# Interface mutations in a nanobody designed against a protein-glutamate O-methyltransferase

Target, a protein-glutamate O-methyltransferase from an unclassified Hydrogenobaculum (possibly one domain of it): MIGIGSGFPILSKSDKPTSQRSIQTQQEINQLKSIDQDVRAHEMAHKIAGGDLTGPVNYKYVVGPNGKKYAVGGDVSIDVSSGPTPQATIKKMERVIKAALAPVDPSAQDRAVAAQAQQQLNQAQMELSQEGSNVSIYA

Starting nanobody (VHH): QVQLQESGGGLVQAGGSLRLSCKASGIIISSYMMTWYRQAPGKERELVALILPNGFTVTVDSVKGRFTISRDNVQNTVYLEMNNLKPEDTAVYYCNADLLFSPIEYWGQGTQVTVSS

Predicted starting complex, target first:
């Protein structure tokens, strides 16, 4: 016997339920919280993988409808300068590539950093080959 | 060269409607967070509405239900439909483009909206 819906909360009384704008507002807040968590995890992946090669995280914020700030973007600088020798540059660029691609879904800028590092790695390998030729000078 | 050009502002009576446009050149707006800000005299610039690259929108509570942000990727233009305008909506409205995972950000020069009582 279920038709006892008489337990309708007084709340159904004018439950212009938190109006469509209130529902939209809460949905926006929930999405901003989710984006914020994902952005922070993304940038932290760079920091963890890159260690001393990374600078501080720079977050980009928007202010939500509740007045609170949410991270919706960010970046972490990664030191892409060459090392003092071709061998050091090769080792460093391998670390840079891993750090840039550490997040599950690397950004276009992350992939550009990895590509730049790959170019430097390739150039350092060529320099190491030329250095070997210079050392066996005469030949 | 990147440019954001706002248009559609003007003088309107309370209760009226306007549609602002922000036409972009030099960027593809679907890759950017596009935002409308406004600044009333003597006040700080405040966010009004934004649209993320994935199409998700956020609108501040003071204009929710009255203002709608939208995007036309073919025309490379962002719009702000403003309905039921009130005198407190009087401000210069600015378009902003932010490439979220980089420091890249662009601003338009603004368009004046004046709502008379």
């Amino acid at each position: 016997m279920i038709g006892i819906g008489s337990g309708f909360p007084i709340l159904s009384k004018s439950d212009k339920p938190t109006s469509q704008r209130s529902i939209q507002t809460q949905q926006e807040i929930n999405q901003l919280k989710s984006i914020d968590q994902d952005v922070r995890a993304h940038e932290m992946a760079h920091k963890i993988a890159g260690g001393d090669l990374t600078g501080p995280v720079n977050y980009k914020y928007v202010v939500g409808p509740n007045g609170k700030k949410y991270a919706v973007g960010g970046d972490v600088s990664i030191d892409v300068s060459s090392g003092p020798t071709p061998q050091a540059t090769i080792k460093k660029m391998e670390r840079v590539i891993k750090a840039a691609l550490a997040p599950v879904d690397p950004s276009a800028q992350d992939r550009a950093v990895a590509a730049q590092a790959q170019q430097q790695l390739n150039q350092a390998q060529m320099e190491l080959s030329q250095e070997g030729s210079n050392v066996s000078i005469y030949a | 060269q990147v440019q954001l050009q706002e248009s559609g502002g003007g003088l309107v009576q309370a209760g009226g409607s306007l549609r602002l446009s922000c036409k972009a050149s030099g960027i593809i707006i679907s890759s950017y967070m596009m935002t409308w800000y406004r600044q009333a005299p003597g006040k700080e610039r405040e966010l009004v509405a934004l649209i993320l690259p994935n199409g998700f929108t956020v609108t501040v509570d003071s204009v929710k239900g009255r203002f709608t942000i939208s995007r036309d990727n073919v025309q490379n233009t962002v719009y702000l439909e403003m309905n039921n305008l009130k005198p407190e909506d009087t401000a210069v409205y600015y378009c902003n483009a932010d490439l979220l995972f980089s420091p890249i950000e662009y601003w338009g020069q603004g368009t004046q909206v004046t709502v008379s009582s």

The site spans a helical face of the target, from Glu28 to His42, and strands bearing Lys60, Val62 and Val72. The binder's CDR2 lies against the helical face, CDR1 meets the strands, and CDR3 reaches both. Both chains are numbered sequentially, without an antibody scheme.

All structures are computed, and outcomes reflect a prediction model's scoring of the interface rather than experiment. Each variant is compared with the parent, the best design up to that point.

## 1. p.Met33Ile

The CDR1 mutation p.Met33Ile is computed to be favorable, and the variant becomes the parent. Met33 rests on target Val62 and Val72, whereas the shorter, branched Ile33 lies against Lys60 in a shifted pose. Binder Tyr37 gains a hydrogen bond to Lys60, and binder Leu52 and Phe56 pick up target Val72 and Leu32, respectively. CDR2 gives up other contacts with Glu28 and Leu32. The benefit may come from this reseating as a whole.

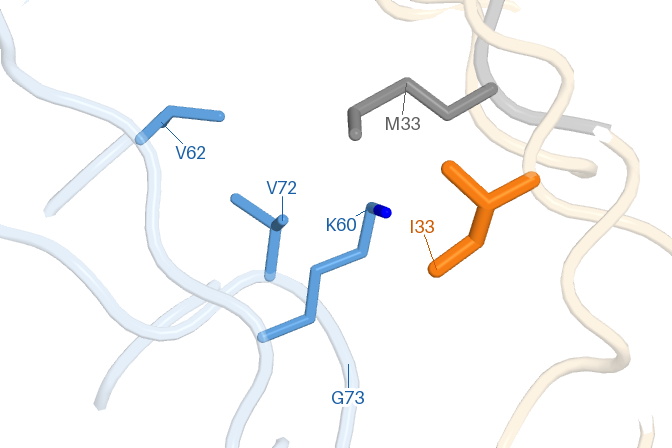
The mutation p.Met33Ile near target Lys60, Val62 and Val72, with the old side chain gray, the new one orange and target residues blue. In every panel, a dashed line is a polar contact in that particular model; a bond that most other predictions lack is treated as absent in the text.

## 2. p.Asp98Glu and p.Phe101Leu

With p.Asp98Glu and p.Phe101Leu together in CDR3, predicted binding is greatly reduced. In the parent, Asp98 forms a salt bridge with target Lys60. Phe101 contacts target Val39, His42 and Ser107, and its backbone hydrogen-bonds to Gly74. The variant cannot be docked reliably, and the effects of lengthening the acid and removing the ring cannot be separated.

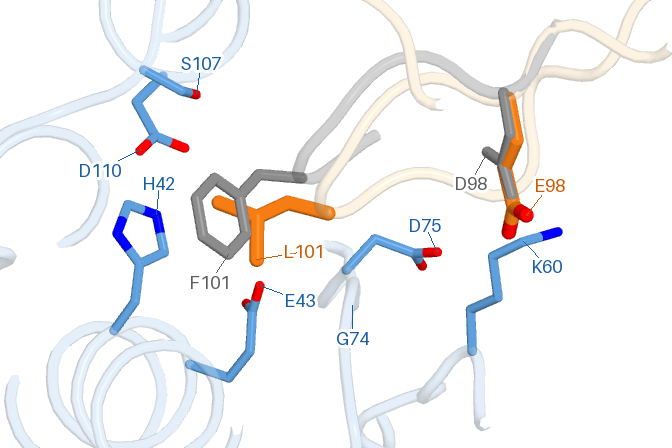
The mutations p.Asp98Glu and p.Phe101Leu, overlaid on the parent's pose near target His42, Lys60 and Ser107.

## 3. p.Ser102Asn

The CDR3 variant p.Ser102Asn is far inferior by the score. Ser102 sits against target Gln109, but with the larger amide the model finds no dependable binding mode. The parent's contacts do not explain so large a loss.

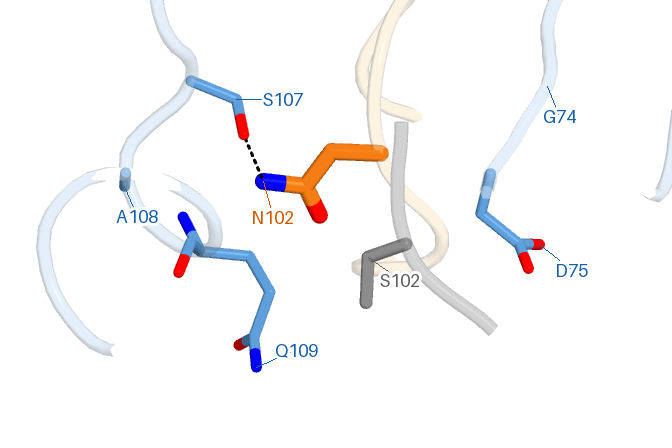
The mutation p.Ser102Asn near target Gly74, Asp75 and Gln109.

## 4. p.Leu52Val

Shortening a CDR2 side chain with p.Leu52Val reduces predicted binding. Leu52 lies between target Ile35 on the helix and Val72 on a strand. Valine is also hydrophobic but may be too small to fill that space, although the variant's pose is too uncertain to show this.

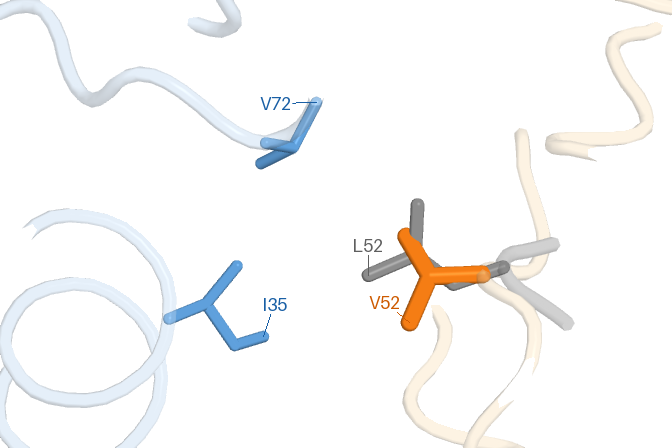
The mutation p.Leu52Val near target Ile35 and Val72.

## 5. p.Thr35His and p.Phe101Leu

Pairing p.Thr35His in CDR1 with p.Phe101Leu in CDR3 is computed to be unfavorable. Binder Thr35 only grazes target Lys60, while Phe101 sets its ring against Val39, His42 and Ser107. No reliable pose emerges. Both variants containing Leu101 score poorly, which suggests that the ring matters, but neither tests that mutation alone.

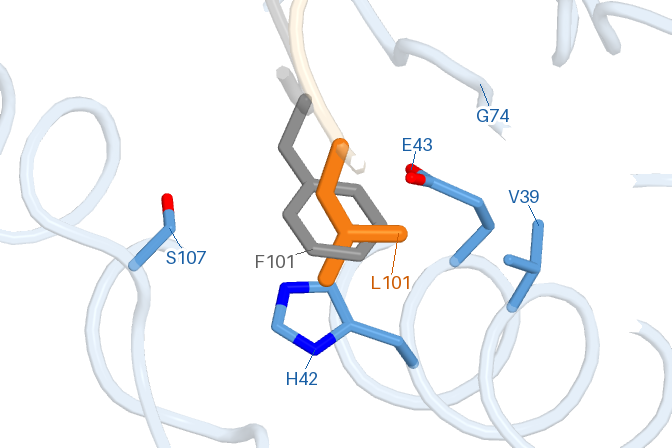
The mutation p.Phe101Leu near target Val39, His42 and Ser107.

## 6. p.Phe101His

Predicted binding is improved by p.Phe101His in CDR3, and the mutation is carried forward. Histidine retains the contacts with target His42 and Ser107 and the backbone bond to Gly74. It gives up packing on Val39 in this model but adds a hydrogen bond to Glu43. A flat ring with polar nitrogens probably suits this partly polar patch better than a purely hydrocarbon ring.

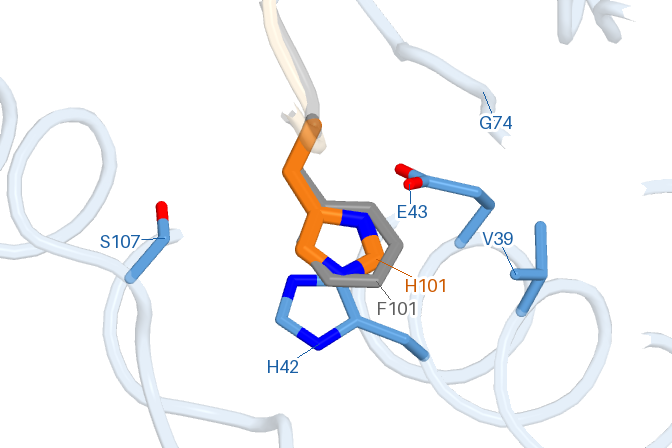
The mutation p.Phe101His near target Val39, His42, Glu43 and Ser107.

## 7. p.Asp98Glu and p.Leu100Gln

The variant combining p.Asp98Glu and p.Leu100Gln in CDR3 is superior by the score and becomes the parent. Glu98 preserves the salt bridge to target Lys60. Leu100 only brushes target Val72 and Gly73, whereas the Gln100 side chain hydrogen-bonds to the backbone of Val72. The backbones of binder Gln100 and Ser102 also bond with Gly74.

Exposed strand backbone offers hydrogen-bonding partners that an amide can use and a leucine side chain cannot. This is a plausible source of the gain, but the two mutations are not isolated here.

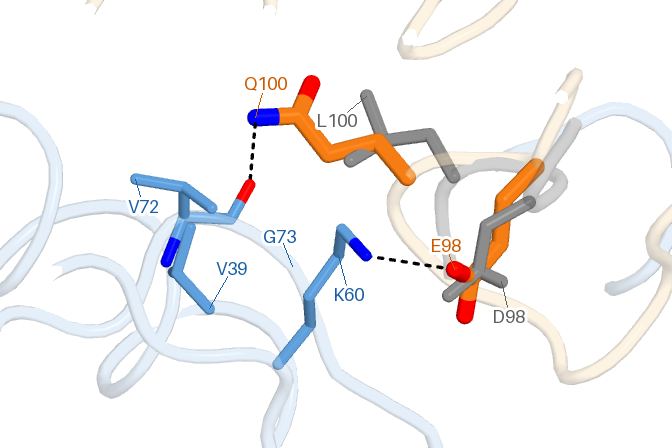
The mutations p.Asp98Glu and p.Leu100Gln near target Lys60, Val72 and Gly73.

## 8. p.Asn54Trp

Introducing p.Asn54Trp in CDR2 reduces predicted binding. Tryptophan packs against target Ile35, which Asn54 hardly reaches, but binder Leu52 loses Val72. The backbone bond to target Gly74 also passes from binder Gln100 to His101. The bulky ring seems to gain its contact by unsettling others.

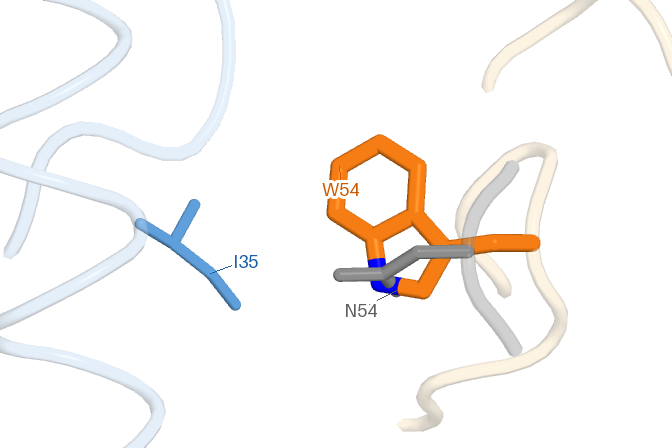
The mutation p.Asn54Trp near target Ile35.

## 9. p.Pro103Gly

The CDR3 mutation p.Pro103Gly is computed to be unfavorable. Pro103 rests on target Asp75, a contact that glycine nearly abolishes. Binder Gln100 and Ser102 lose their backbone bonds to Gly74 while His101 gains one, and Glu98 comes close to the similarly charged Asp75. In this sequence, the rigid proline may help hold the loop in register with the strand.

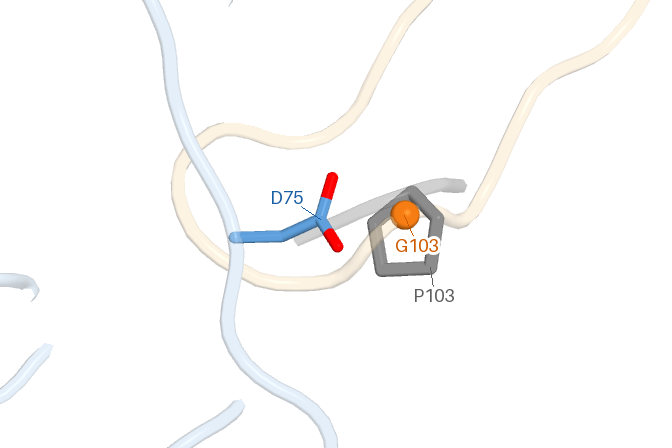
The mutation p.Pro103Gly near target Asp75.

## 10. p.Phe56Asp

Predicted binding is sharply reduced by p.Phe56Asp in CDR2. Phe56 covers target Gln31, Leu32 and Ile35, a largely nonpolar stretch of helix. Aspartate removes the ring and would put a negative charge on that surface, near target Glu28. Either effect could account for the loss, but the variant has no trustworthy pose to examine.

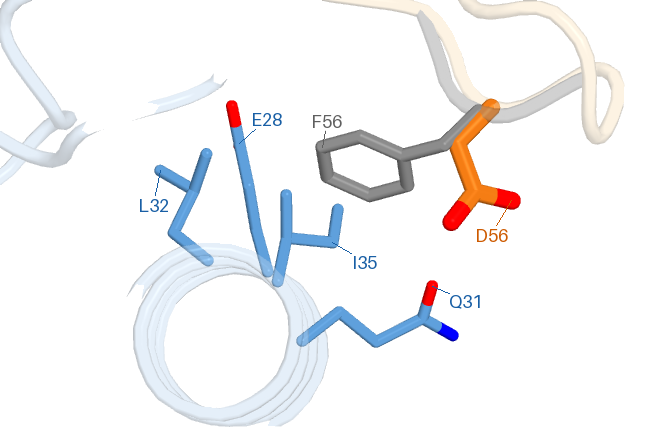
The mutation p.Phe56Asp, overlaid on the parent's pose near target Glu28, Gln31, Leu32 and Ile35.

## 11. p.Gln100Ser

By the score, the CDR3 variant p.Gln100Ser is far inferior. The hydrogen bonds from Gln100 to the backbone of target Val72 and Gly74 both disappear, leaving only a faint contact with Gly74. Serine is polar but apparently too short to reach the partner that glutamine uses.

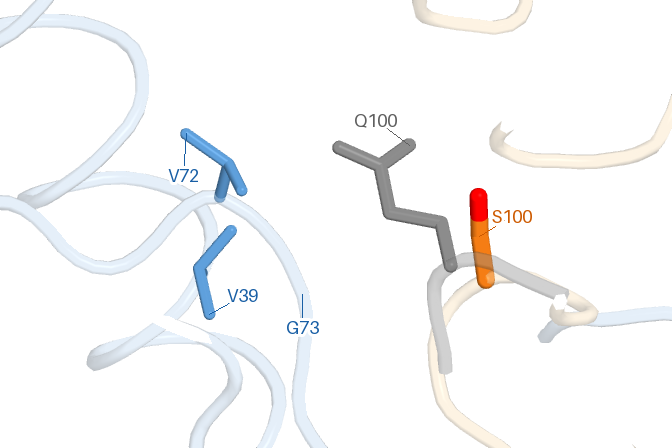
The mutation p.Gln100Ser near target Val39, Val72 and Gly73.

## 12. p.Leu50Phe

Enlarging a CDR2 residue with p.Leu50Phe is computed to be strongly unfavorable. Leu50 makes a hydrophobic contact with target Val62. Phenylalanine is similarly nonpolar but broader and more rigid, so it may not fit against the strand. Crowding remains an inference, since the model cannot place this variant with confidence.

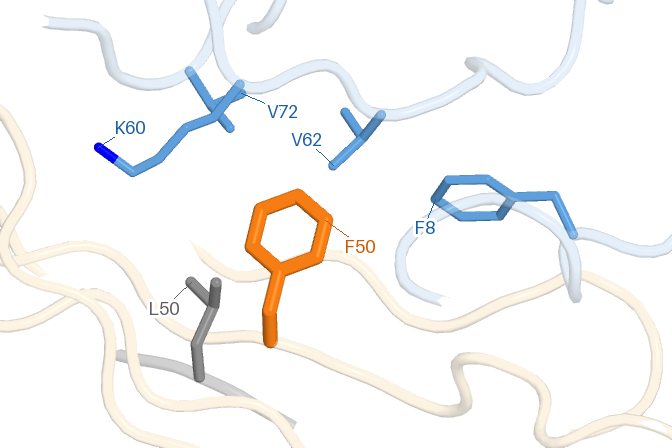
The mutation p.Leu50Phe near target Lys60, Val62 and Val72.

## 13. p.Leu52Ile

Predicted binding is essentially unchanged by p.Leu52Ile in CDR2, and the parent is retained. Isoleucine keeps the contact with target Ile35 but loses Val72, so the latter appears dispensable for this residue. Set beside the valine variant, made on an earlier parent, this suggests that enough bulk against Ile35 matters more than the branching pattern.

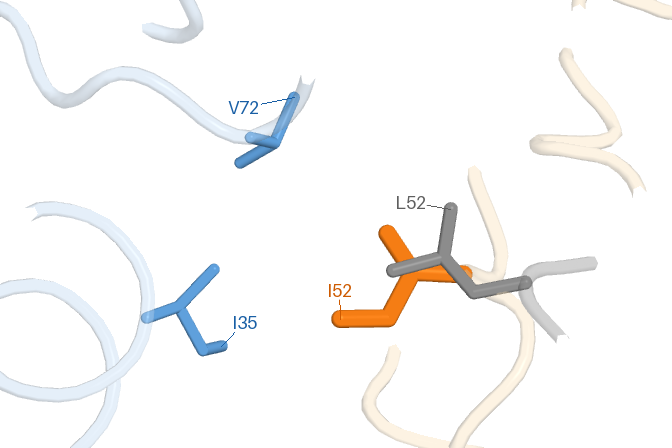
The mutation p.Leu52Ile near target Ile35 and Val72.

## 14. p.Ser102Gly and p.Pro103Gly

Together, p.Ser102Gly and p.Pro103Gly in CDR3 are about neutral by the score and are not carried forward. Packing on target Gln109 is lost and contact with Asp75 becomes slight, but Gly102 keeps the backbone bond to Gly74. Binder Phe56 also gains a contact with target Glu28.

Because p.Pro103Gly alone reduces predicted binding, the second glycine appears to compensate, perhaps by letting the backbone stay paired with the strand. Proline is therefore not strictly required.

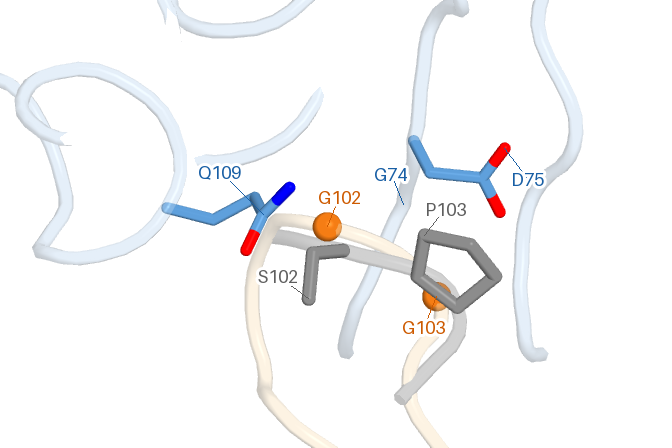
The mutations p.Ser102Gly and p.Pro103Gly near target Gly74, Asp75 and Gln109.

## 15. p.Ser102Asn

Repeated on the current parent, p.Ser102Asn leaves predicted binding about the same and is not adopted. Like serine, Asn102 contacts target Gln109 and bonds to Gly74 through its backbone. The same mutation is far more costly in variant 3, before the changes at binder positions 98, 100 and 101. The revised CDR3 may be anchored well enough to accommodate it.

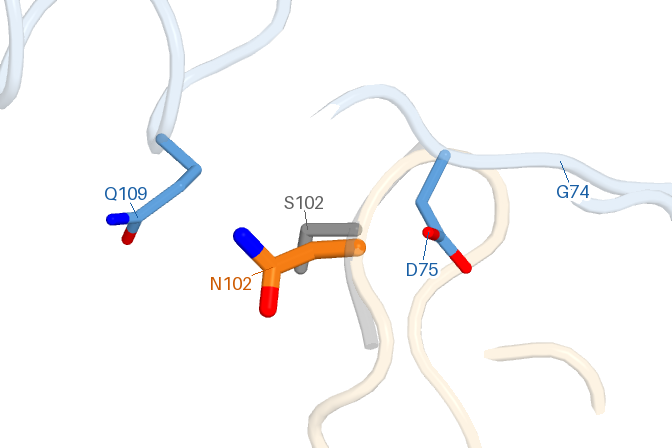
The mutation p.Ser102Asn near target Gly74, Asp75 and Gln109.

## 16. p.Phe56Trp

The CDR2 variant p.Phe56Trp shows greatly reduced predicted binding. Tryptophan keeps target Gln31 but trades the hydrophobic Leu32 and Ile35 for Ser34. Added packing of binder Glu98 on target Lys60 does not offset this. Aromatic character alone is evidently insufficient, and the smaller phenyl ring probably fits this helical surface better.

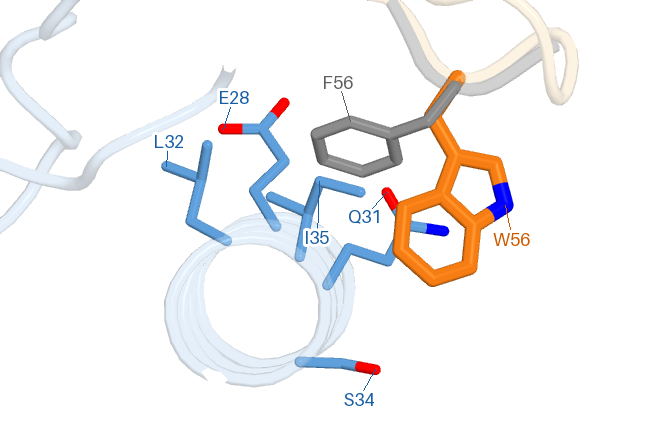
The mutation p.Phe56Trp near target Gln31, Leu32, Ser34 and Ile35.

## 17. p.Ile29Val and p.Pro103Gly

Combining p.Ile29Val in CDR1 with p.Pro103Gly in CDR3 gives a variant that is inferior by the score. Binder position 29 has no consistent target contact with either residue, and Gly103 again nearly loses Asp75. The backbone bonds to target Gly74 from binder Gln100 and Ser102 give way to one from His101, which loses its packing on Val39. The resemblance to variant 9 suggests that the glycine is mainly responsible.

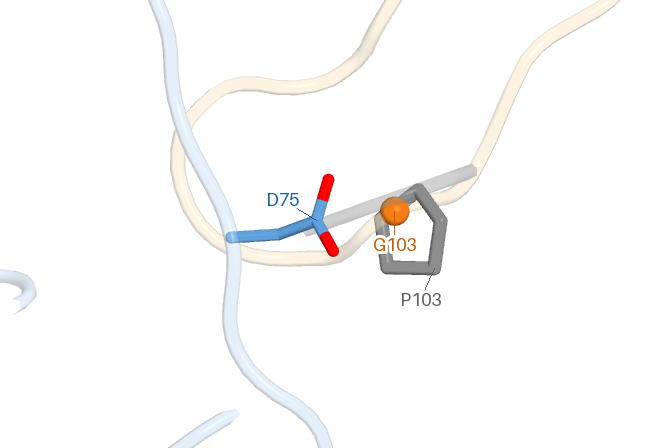
The mutation p.Pro103Gly near target Asp75.

## 18. p.Gln100Ile

The CDR3 mutation p.Gln100Ile is computed to be unfavorable. Isoleucine makes only a glancing contact with target Val72, and the hydrogen bonds to Val72 and Gly74 are lost. Binder Glu98 also approaches target Asp75, a potentially repulsive pairing. Together with the serine variant, this suggests that position 100 needs both reach and a polar tip.

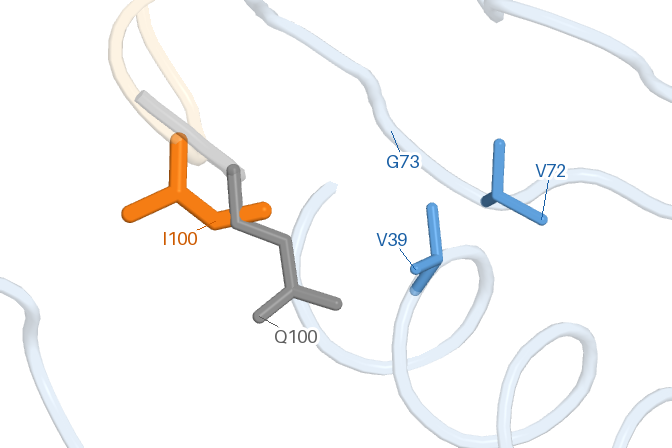
The mutation p.Gln100Ile near target Val39, Val72 and Gly73.

## The final design and what the target favors

The best design overall is variant 7: QVQLQESGGGLVQAGGSLRLSCKASGIIISSYIMTWYRQAPGKERELVALILPNGFTVTVDSVKGRFTISRDNVQNTVYLEMNNLKPEDTAVYYCNAELQHSPIEYWGQGTQVTVSS

It carries p.Met33Ile, p.Asp98Glu, p.Leu100Gln and p.Phe101His. It is far superior to the starting nanobody by the score, although its predicted interface is only moderately confident and actual binding is unknown.

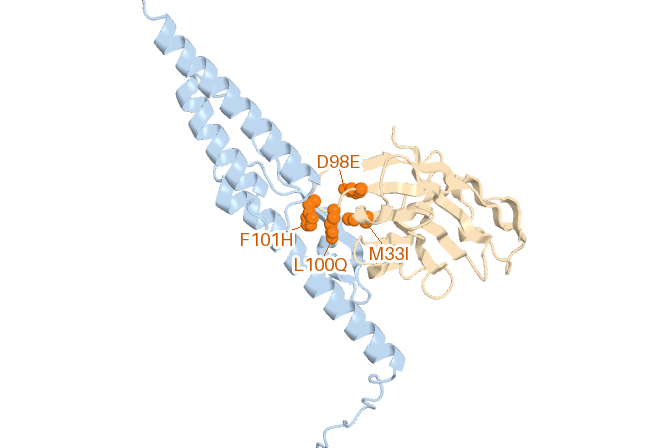
The whole final complex, with the target pale blue, the binder pale orange and side chains that differ from the start shown as orange spheres.

The predictions favor hydrophobic side chains of well-matched size on the target's nonpolar surface. These are Ile33 against target Lys60 and Val72, Leu50 on Val62, leucine or isoleucine at binder position 52 on Ile35, and Phe56 across Gln31, Leu32 and Ile35.

In CDR3, they favor hydrogen bonding. Gln100 reaches the backbone of target Val72, and His101 packs on Val39 and His42 while bonding to Glu43. The backbone at binder positions 100 and 102 pairs with target Gly74, apparently helped by Pro103. Target Lys60 is met by binder Glu98 and Tyr37, and target Glu28 by binder Lys64, although the need for these pairings is not tested directly.

The predictions disfavor larger rings at binder positions 50, 54 and 56, an acid at 56, a smaller side chain at 52, and a short or nonpolar one at 100. They also disfavor glycine at 103 while serine remains at 102, and loop arrangements that bring Glu98 near target Asp75. Tolerance at position 102 depends on the surrounding sequence, so a mutation there is best reassessed whenever the loop changes.